Interviewer: The target is the bacterial YcgL domain-containing protein CSA09_01350: MQCTVYKSTKKQDAYIYIAIKDDFSCVPESLLKLFGEPVHVMDLDLQPERKLAQEKTAEVLQNLGEQGWHLQMPRENNWGMIKH

The starting nanobody, numbered sequentially, is: QVQLVESGGGLVQAGGSLRLSCAASGFTGIVLTFRWYRQAPGKEREWVAAIDWEGGRTYYADSVKGRFTISRDNAKNTVYLQMNSLKPEDTAVYYCNVLEIDSDLNQYTYWGQGTQVTVSA

Predicted starting complex, target first:
């Protein structure tokens, strides 16, 4: 699957993946506002077997299919997210 | 704190319809997406549908396209799942899920308790 990776200008080490280069129409407006001006990092042919440095490939592919974007945050430490 | 309450589940014959509701409250951040998941006995939880809260764009799993419709009522903080042409394989506990984001881009996910949907042959 082709996708494009952009770096956040407002949040250090945050990245967003989108399915169509330069087309942020699938990304919620409030998310884009918080993310800031996206800076292109790379174009990527993301295959199920492709290993990403800090992300699960299956989760990225799922989000791209389900919502058209995937937000990658810096590595989680002990600051928890509320989960079920 | 964030609370999600699903309702509208029940027993229905194959080919029938049900409408699920998910009433939400207690958000402190920005709501991005509402989602429906389901889990049949002995199976992994699977994604069903999603709606972009602000823009209203909808997304569906292939298994439910054309049969299920997700919608929202922003004034009531409520999401609906209209399920038509139900099949026995749709039998599951249906969970509402919300994705919230704070000003630092931290994502938070909240789950409801679920509502049982049973489709008889």
């Amino acid at each position: 699957m082709q996708c494009t990776v952009y770096k956040s200008t407002k949040k250090q080490d945050a990245y967003i993946y989108i399915a169509i280069k330069d087309d942020f129409s699938c990304v919620p407006e409030s998310l884009l506002k918080l993310f800031g001006e996206p800076v292109h990092v790379m174009d990527l042919d993301l295959q199920p077997e492709r290993k990403l440095a800090q992300e699960k490939t299956a989760e990225v592919l799922q989000n791209l299919g389900e919502q058209g974007w995937h937000l990658q945050m810096p590595r989680e430490n002990n600051w928890g997210m509320i989960k079920h | 704190q964030v609370q999600l309450v699903e309702s509208g589940g029940g027993l229905v014959q194959a080919g029938g319809s049900l409408r699920l509701s998910c009433a939400a409250s207690g958000f402190t951040g920005i709501v991005l997406t509402f989602r429906w998941y389901r889990q049949a006995p002995g199976k992994e939880r699977e994604w069903v549908a999603a709606i972009d809260w602000e823009g209203g764009r909808t997304y569906y799993a292939d298994s439910v396209k054309g049969r299920f419709t997700i919608s929202r009522d922003n004034a009531k903080n409520t999401v609906y799942l209209q399920m038509n042409s139900l099949k026995p394989e749709d039998t599951a506990v249906y969970y509402c899920n919300v994705l919230e984001i704070d000003s630092d881009l931290n994502q938070y996910t909240y789950w409801g308790q679920g509502t049982q949907v049973t489709v008889s042959a």

Designer: All structures and binding outcomes here are computed, not measured.

Interviewer: The first variant puts aspartate in place of CDR1's Leu32, which rests on target Pro28 and Leu31, and proline in place of CDR3's Ser103, which grazes target Leu34. True or false: binding strengthens.

Designer: False; predicted binding is far weaker, with no reliable pose. Charge probably suits that nonpolar patch poorly, though proline could also distort CDR3.

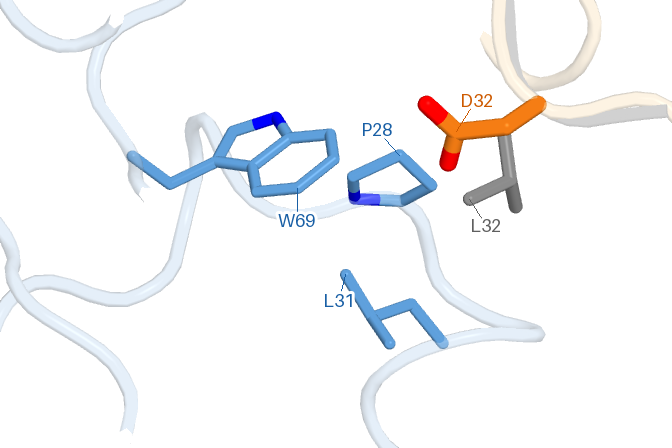
Aspartate in place of Leu32, overlaid on the earlier pose by target Pro28, Leu31 and Trp69 (old side chain gray, new orange, target blue). In every panel, a dashed line is a polar contact in that particular model; the text goes by what most predictions agree on, which may be fewer bonds.

Interviewer: Does serine in place of CDR2's Gly55, which has no steady target contact, strengthen or weaken binding?

Designer: It's predicted to strengthen it, so serine stays. It makes no steady contact either, leaving the gain unexplained.

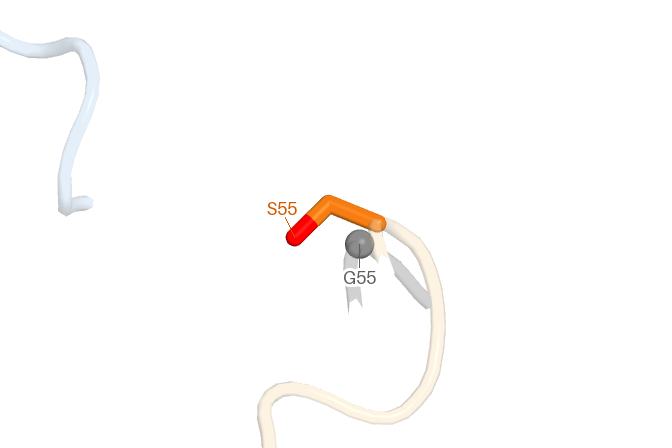
Serine in place of Gly55, with no target residue nearby.

Interviewer: Take methionine in place of Leu32, which touches target Pro28, Leu31 and Trp69, and asparagine in place of CDR2's Asp52, which brushes target Pro28. Gain or loss?

Designer: Seemingly a gain; both carry forward. Met32 keeps Pro28 and Leu31, while Asn52 skims target Cys26 through Pro28. Binder Tyr59 meets target Gln67, and binder Glu54 no longer sits close to target Glu29, perhaps easing repulsion.

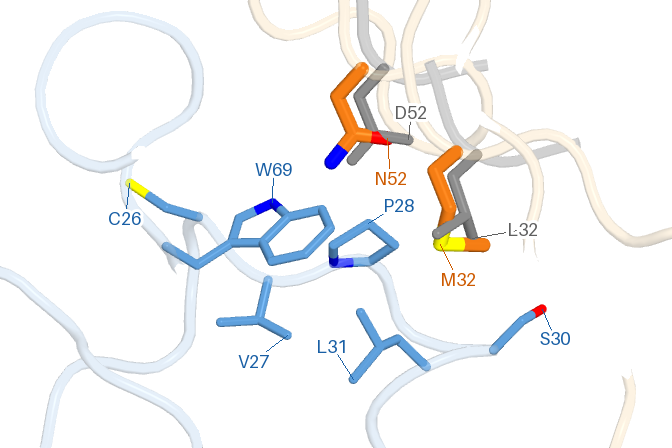
Methionine and asparagine in place of Leu32 and Asp52, near target Cys26, Pro28 and Leu31.

Interviewer: Next come valine in place of Met32, histidine in place of Glu54 and threonine in place of Leu99. Met32 touches target Pro28 and Leu31, Glu54 hydrogen-bonds to target Glu29 and Ser30, and Leu99 leans on target Trp69. Any penalty?

Designer: Yes, a large predicted one, and the pose becomes uncertain. Three contact points change together, so I can't single one out.

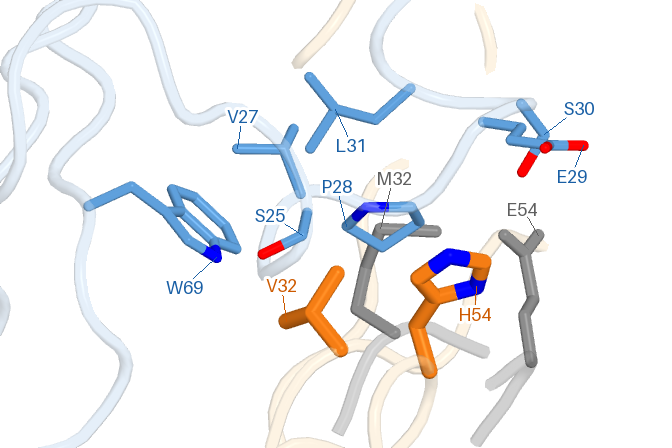
Histidine and valine in place of Glu54 and Met32, near target Pro28 through Leu31.

Interviewer: Any benefit from isoleucine in place of Asn52, which skims target Cys26 through Pro28, and leucine in place of Asp102, which grazes target Leu34?

Designer: None. It's a severe predicted liability, without a dependable pose. Both loops may prefer polar side chains there.

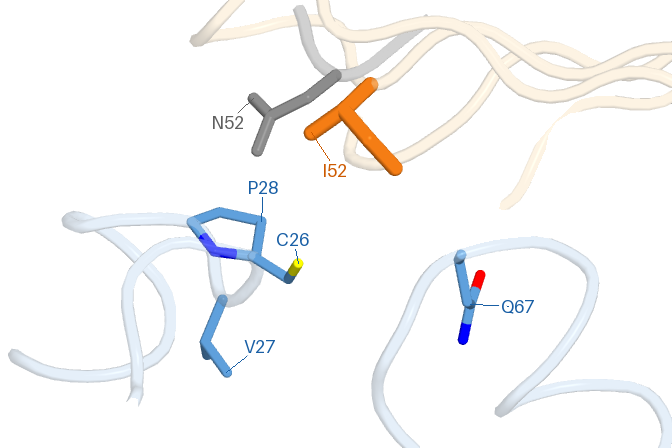
Isoleucine in place of Asn52, near target Cys26, Val27 and Pro28.

Interviewer: Binder Ile101 sits against target Leu31, and Asn106 brushes target Met73. True or false: methionine and glycine in their respective places strengthen binding.

Designer: False; modelled binding weakens. Met101 keeps Leu31, but Gly106 has no steady contact, and binder Glu54 loses its packing on target Ser30. Glycine may loosen CDR3.

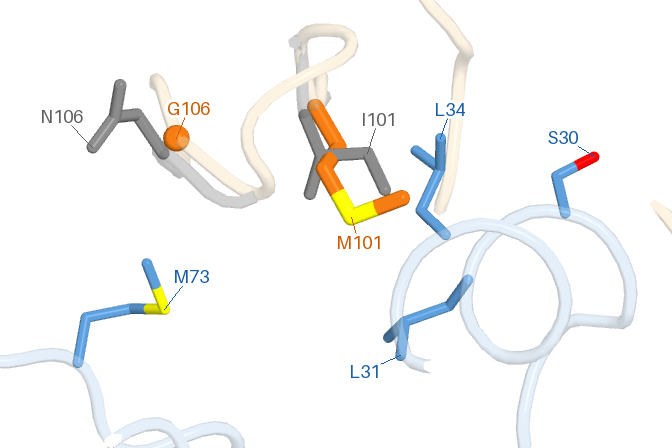
Methionine and glycine in place of Ile101 and Asn106, near target Leu31 and Met73.

Interviewer: Try asparagine in place of Arg35, which grazes target Glu66 and Gln67, and histidine in place of Tyr59, which rests on that Gln67. Stronger or weaker?

Designer: Neither; predicted binding stays about the same, and neither swap is kept. His59 reaches both target residues, perhaps offsetting Asn35's lost contact and binder Arg57's lost hydrogen bond to target Ser25.

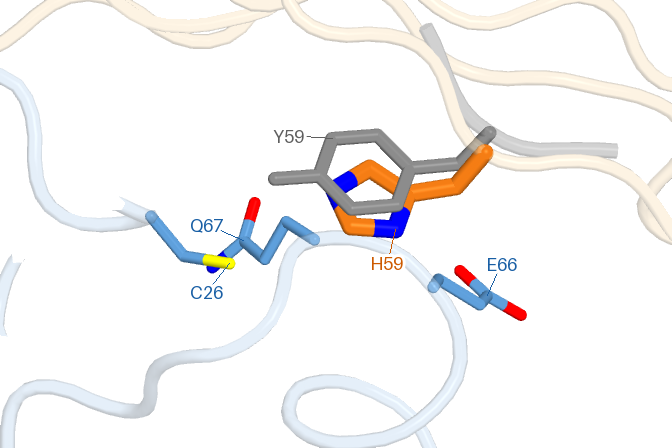
Histidine in place of Tyr59, near target Glu66 and Gln67.

Interviewer: Now valine in place of Thr33, tryptophan in place of Tyr59 and serine in place of Asp104. On the target, Thr33 skims Gln67 and Trp69, Tyr59 meets Gln67, and Asp104 brushes Lys11 and Met73. Gain or loss?

Designer: A predicted gain, making this the best design so far. Val33 settles against Gln67, Trp59 spans target Cys26, Glu66 and Gln67, and Ser104 remains peripheral. Broader packing probably helps, though no swap is isolated.

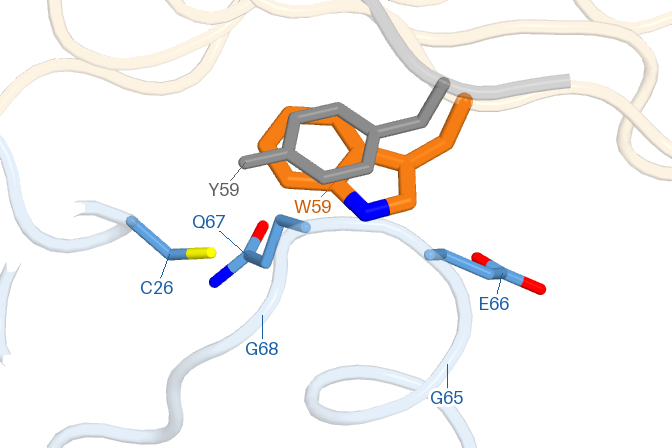
Tryptophan in place of Tyr59, near target Cys26, Glu66 and Gln67.

Interviewer: Binder Glu54 grips target Pro28 through Ser30, Arg57 touches target Cys26, and Leu99 meets target Trp69. Any penalty from glutamine, glutamate and threonine in their respective places?

Designer: Yes, a heavy computed penalty, with no trustworthy pose. Glutamine may accept Glu54's hydrogen bonds less well, but the charge reversal or shorter threonine could also matter.

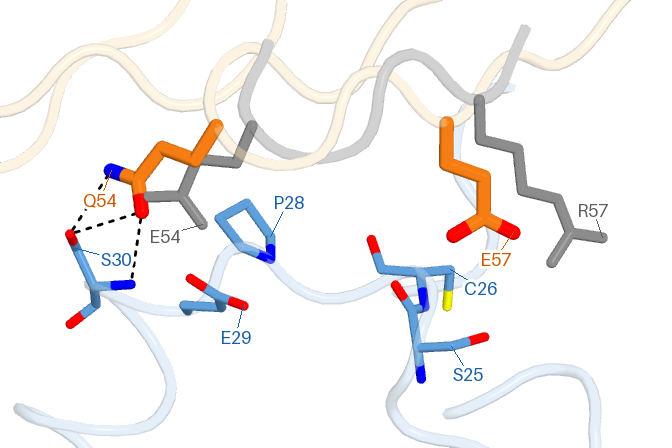
Glutamine and glutamate in place of Glu54 and Arg57, near target Cys26, Glu29 and Ser30.

Interviewer: Any benefit from lysine in place of Arg35, now hydrogen-bonded to target Gln67, and asparagine in place of Tyr110, which lacks steady contact?

Designer: Yes, a predicted benefit, and both stay. Lys35 keeps that bond and adds a salt bridge to target Glu66, the likelier cause, since Asn110 makes no steady contact.

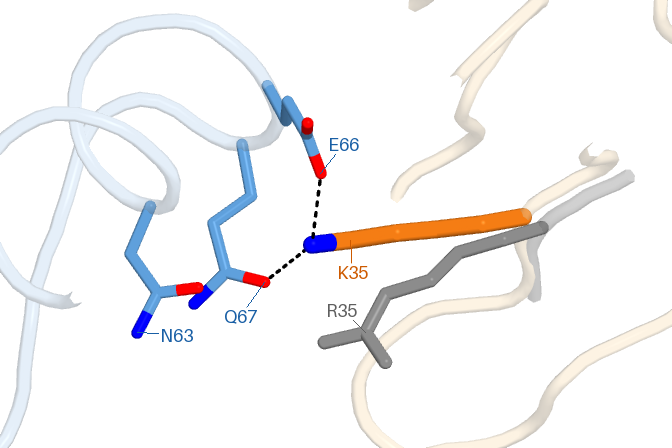
Lysine in place of Arg35, near target Glu66 and Gln67.

Interviewer: Consider tyrosine in place of Glu54, still holding target Pro28 through Ser30, and serine in place of Leu99, still against target Trp69. True or false: binding improves.

Designer: False; expected binding falls sharply, and no convincing pose emerges. Losing both a carboxylate's hydrogen bonds and leucine's nonpolar contact could explain it.

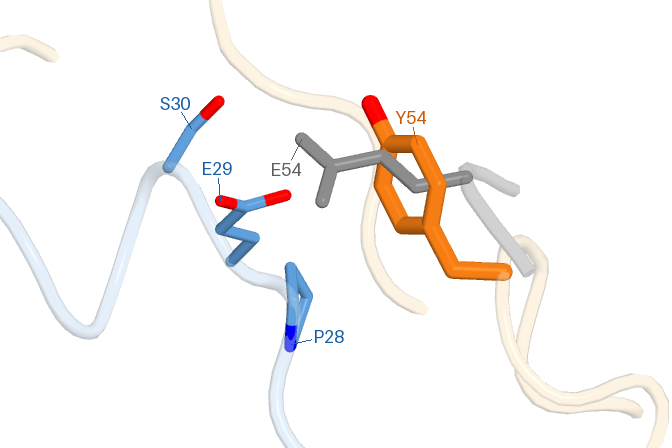
Tyrosine in place of Glu54, near target Pro28, Glu29 and Ser30.

Interviewer: What about tryptophan in place of Met32, beside target Pro28 and Leu31, and isoleucine in place of Leu105, nestled among target Lys11, Leu31, Leu34, Phe35, Leu71 and Met73? Stronger or weaker?

Designer: Predicted to be much weaker. Trp32 has no steady contact, and Ile105 loses Leu31 and Phe35. Binder Ile30 and Val31 gain contacts, but Asn52 loses its hydrogen bond to target Cys26's backbone. Shape apparently matters alongside hydrophobicity.

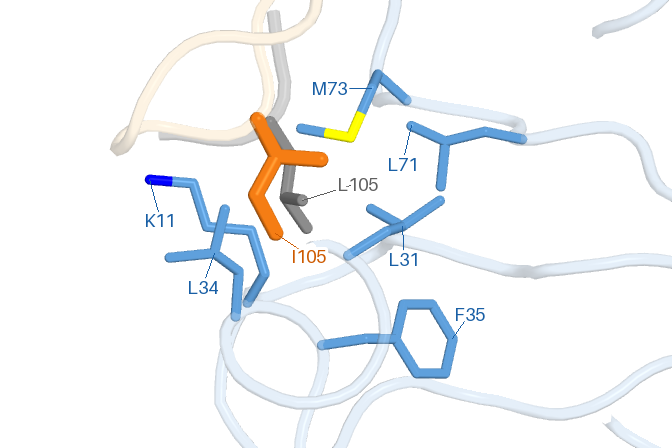
Isoleucine in place of Leu105, among target Leu31, Leu34, Phe35 and Leu71.

Interviewer: And leucine in place of Asp102, which grazes target Leu34, with serine in place of Leu105, in that same cluster? Gain or loss?

Designer: Seemingly a major loss, with the pose unresolved. Small, polar serine probably can't fill that mostly hydrophobic site, though Leu102 also featured in an earlier loss.

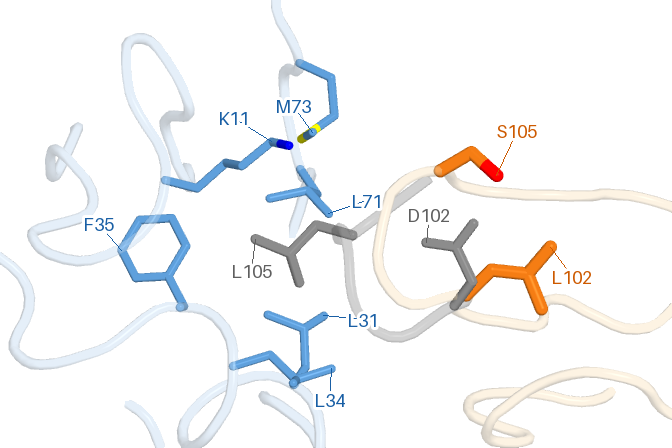
Serine and leucine in place of Leu105 and Asp102, overlaid on the earlier pose near target Leu34 and Phe35.

Interviewer: Binder Arg57 hydrogen-bonds to target Ser25 and touches Cys26, while Ser104 brushes target Lys11 and Met73. Any penalty from isoleucine and asparagine in their respective places?

Designer: None predicted, and no bonus, so neither is adopted. Both newcomers only graze those same partners, suggesting arginine's hydrogen bond is dispensable.

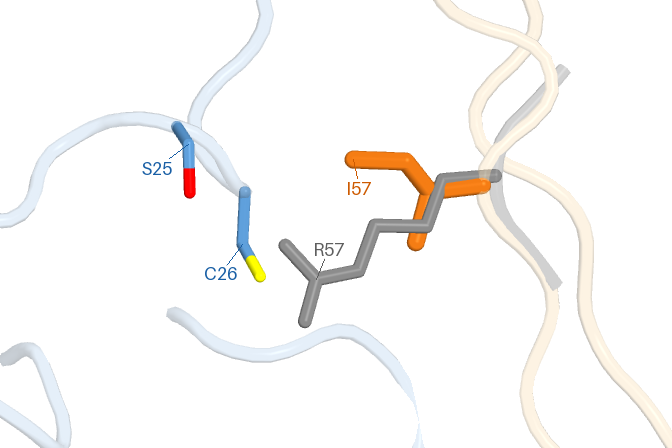
Isoleucine in place of Arg57, near target Ser25 and Cys26.

Interviewer: Any benefit from histidine in place of CDR2's Ala50, which skims target Glu66?

Designer: None; it's a large predicted liability. His50 hydrogen-bonds to Glu66's backbone and meets target Gln67. Despite these and other gains, binder Val33, Asn52 and Glu54 lose contacts with target Gln67, Cys26 and Pro28, respectively. The ring's bulk probably displaces the interface.

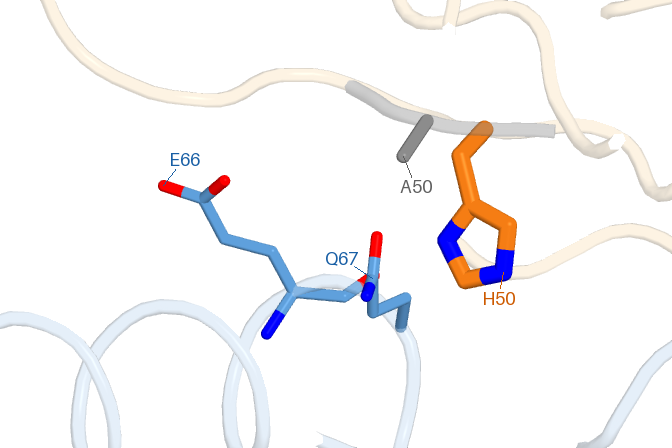
Histidine in place of Ala50, near target Glu66 and Gln67.

Interviewer: Take leucine in place of Met32, glutamate in place of Ala50 and methionine in place of Gln107. On the target, Met32 touches Pro28 and Leu31, Ala50 skims Glu66, and Gln107 hydrogen-bonds to Leu71's backbone. True or false: binding strengthens.

Designer: False; modelled binding drops steeply, leaving no credible pose. Leu32 was tolerated earlier, so I suspect repulsion between Glu50 and target Glu66, or methionine's inability to replace glutamine's hydrogen bond.

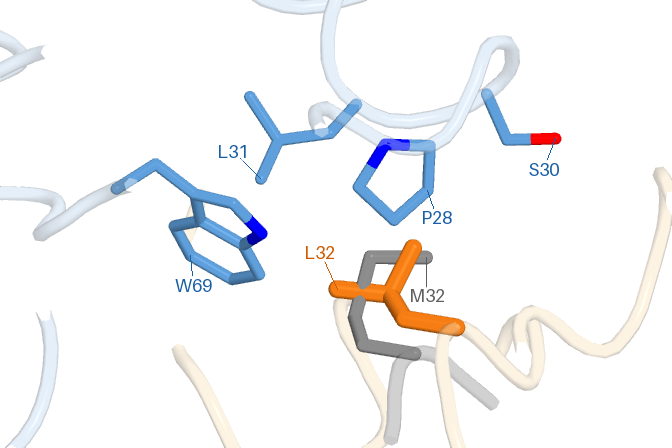
Leucine in place of Met32, near target Pro28 and Leu31.

Interviewer: Which design comes out best overall?

Designer: The one carrying Met32, Val33, Lys35, Asn52, Ser55, Trp59, Ser104 and Asn110. It has a confidently modelled interface and far better predicted binding than the start: QVQLVESGGGLVQAGGSLRLSCAASGFTGIVMVFKWYRQAPGKEREWVAAINWESGRTWYADSVKGRFTISRDNAKNTVYLQMNSLKPEDTAVYYCNVLEIDSSLNQYTNWGQGTQVTVSA

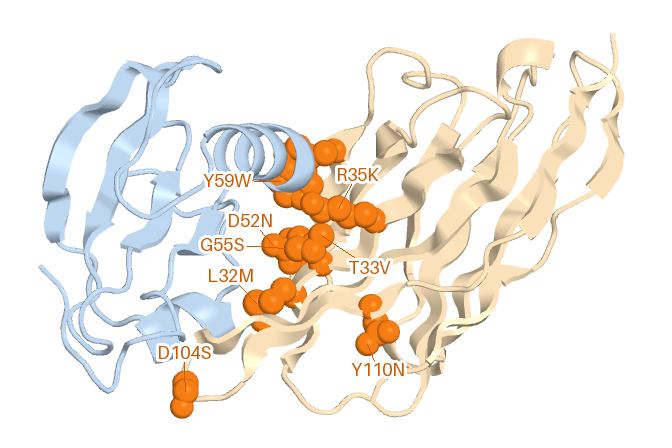
The final complex, target pale blue and binder pale orange, with changed side chains as orange spheres.

Interviewer: So what does this target want?

Designer: The predictions favor aliphatic side chains on its hydrophobic surface: binder Met32 and Ile101 against target Leu31, Leu99 on target Trp69, and Leu105 among target Leu31, Leu34, Phe35 and Leu71.

They favor hydrogen bonds to its exposed backbone, from binder Asn52, Glu54 and Gln107 to target Cys26, Glu29 and Ser30, and Leu71, respectively. Around target Glu66 and Gln67, they favor binder Lys35's positive charge, Tyr37's hydrogen bond, and packing from Val33, Trp47 and Trp59.

Binder positions 57 and 104 look more forgiving. Avoid bulk at 50, the only loss traced to a single swap. Judging from combined swaps, also avoid charge or a large ring at 32, leucine at 102, and replacing Glu54, Leu99 or Leu105.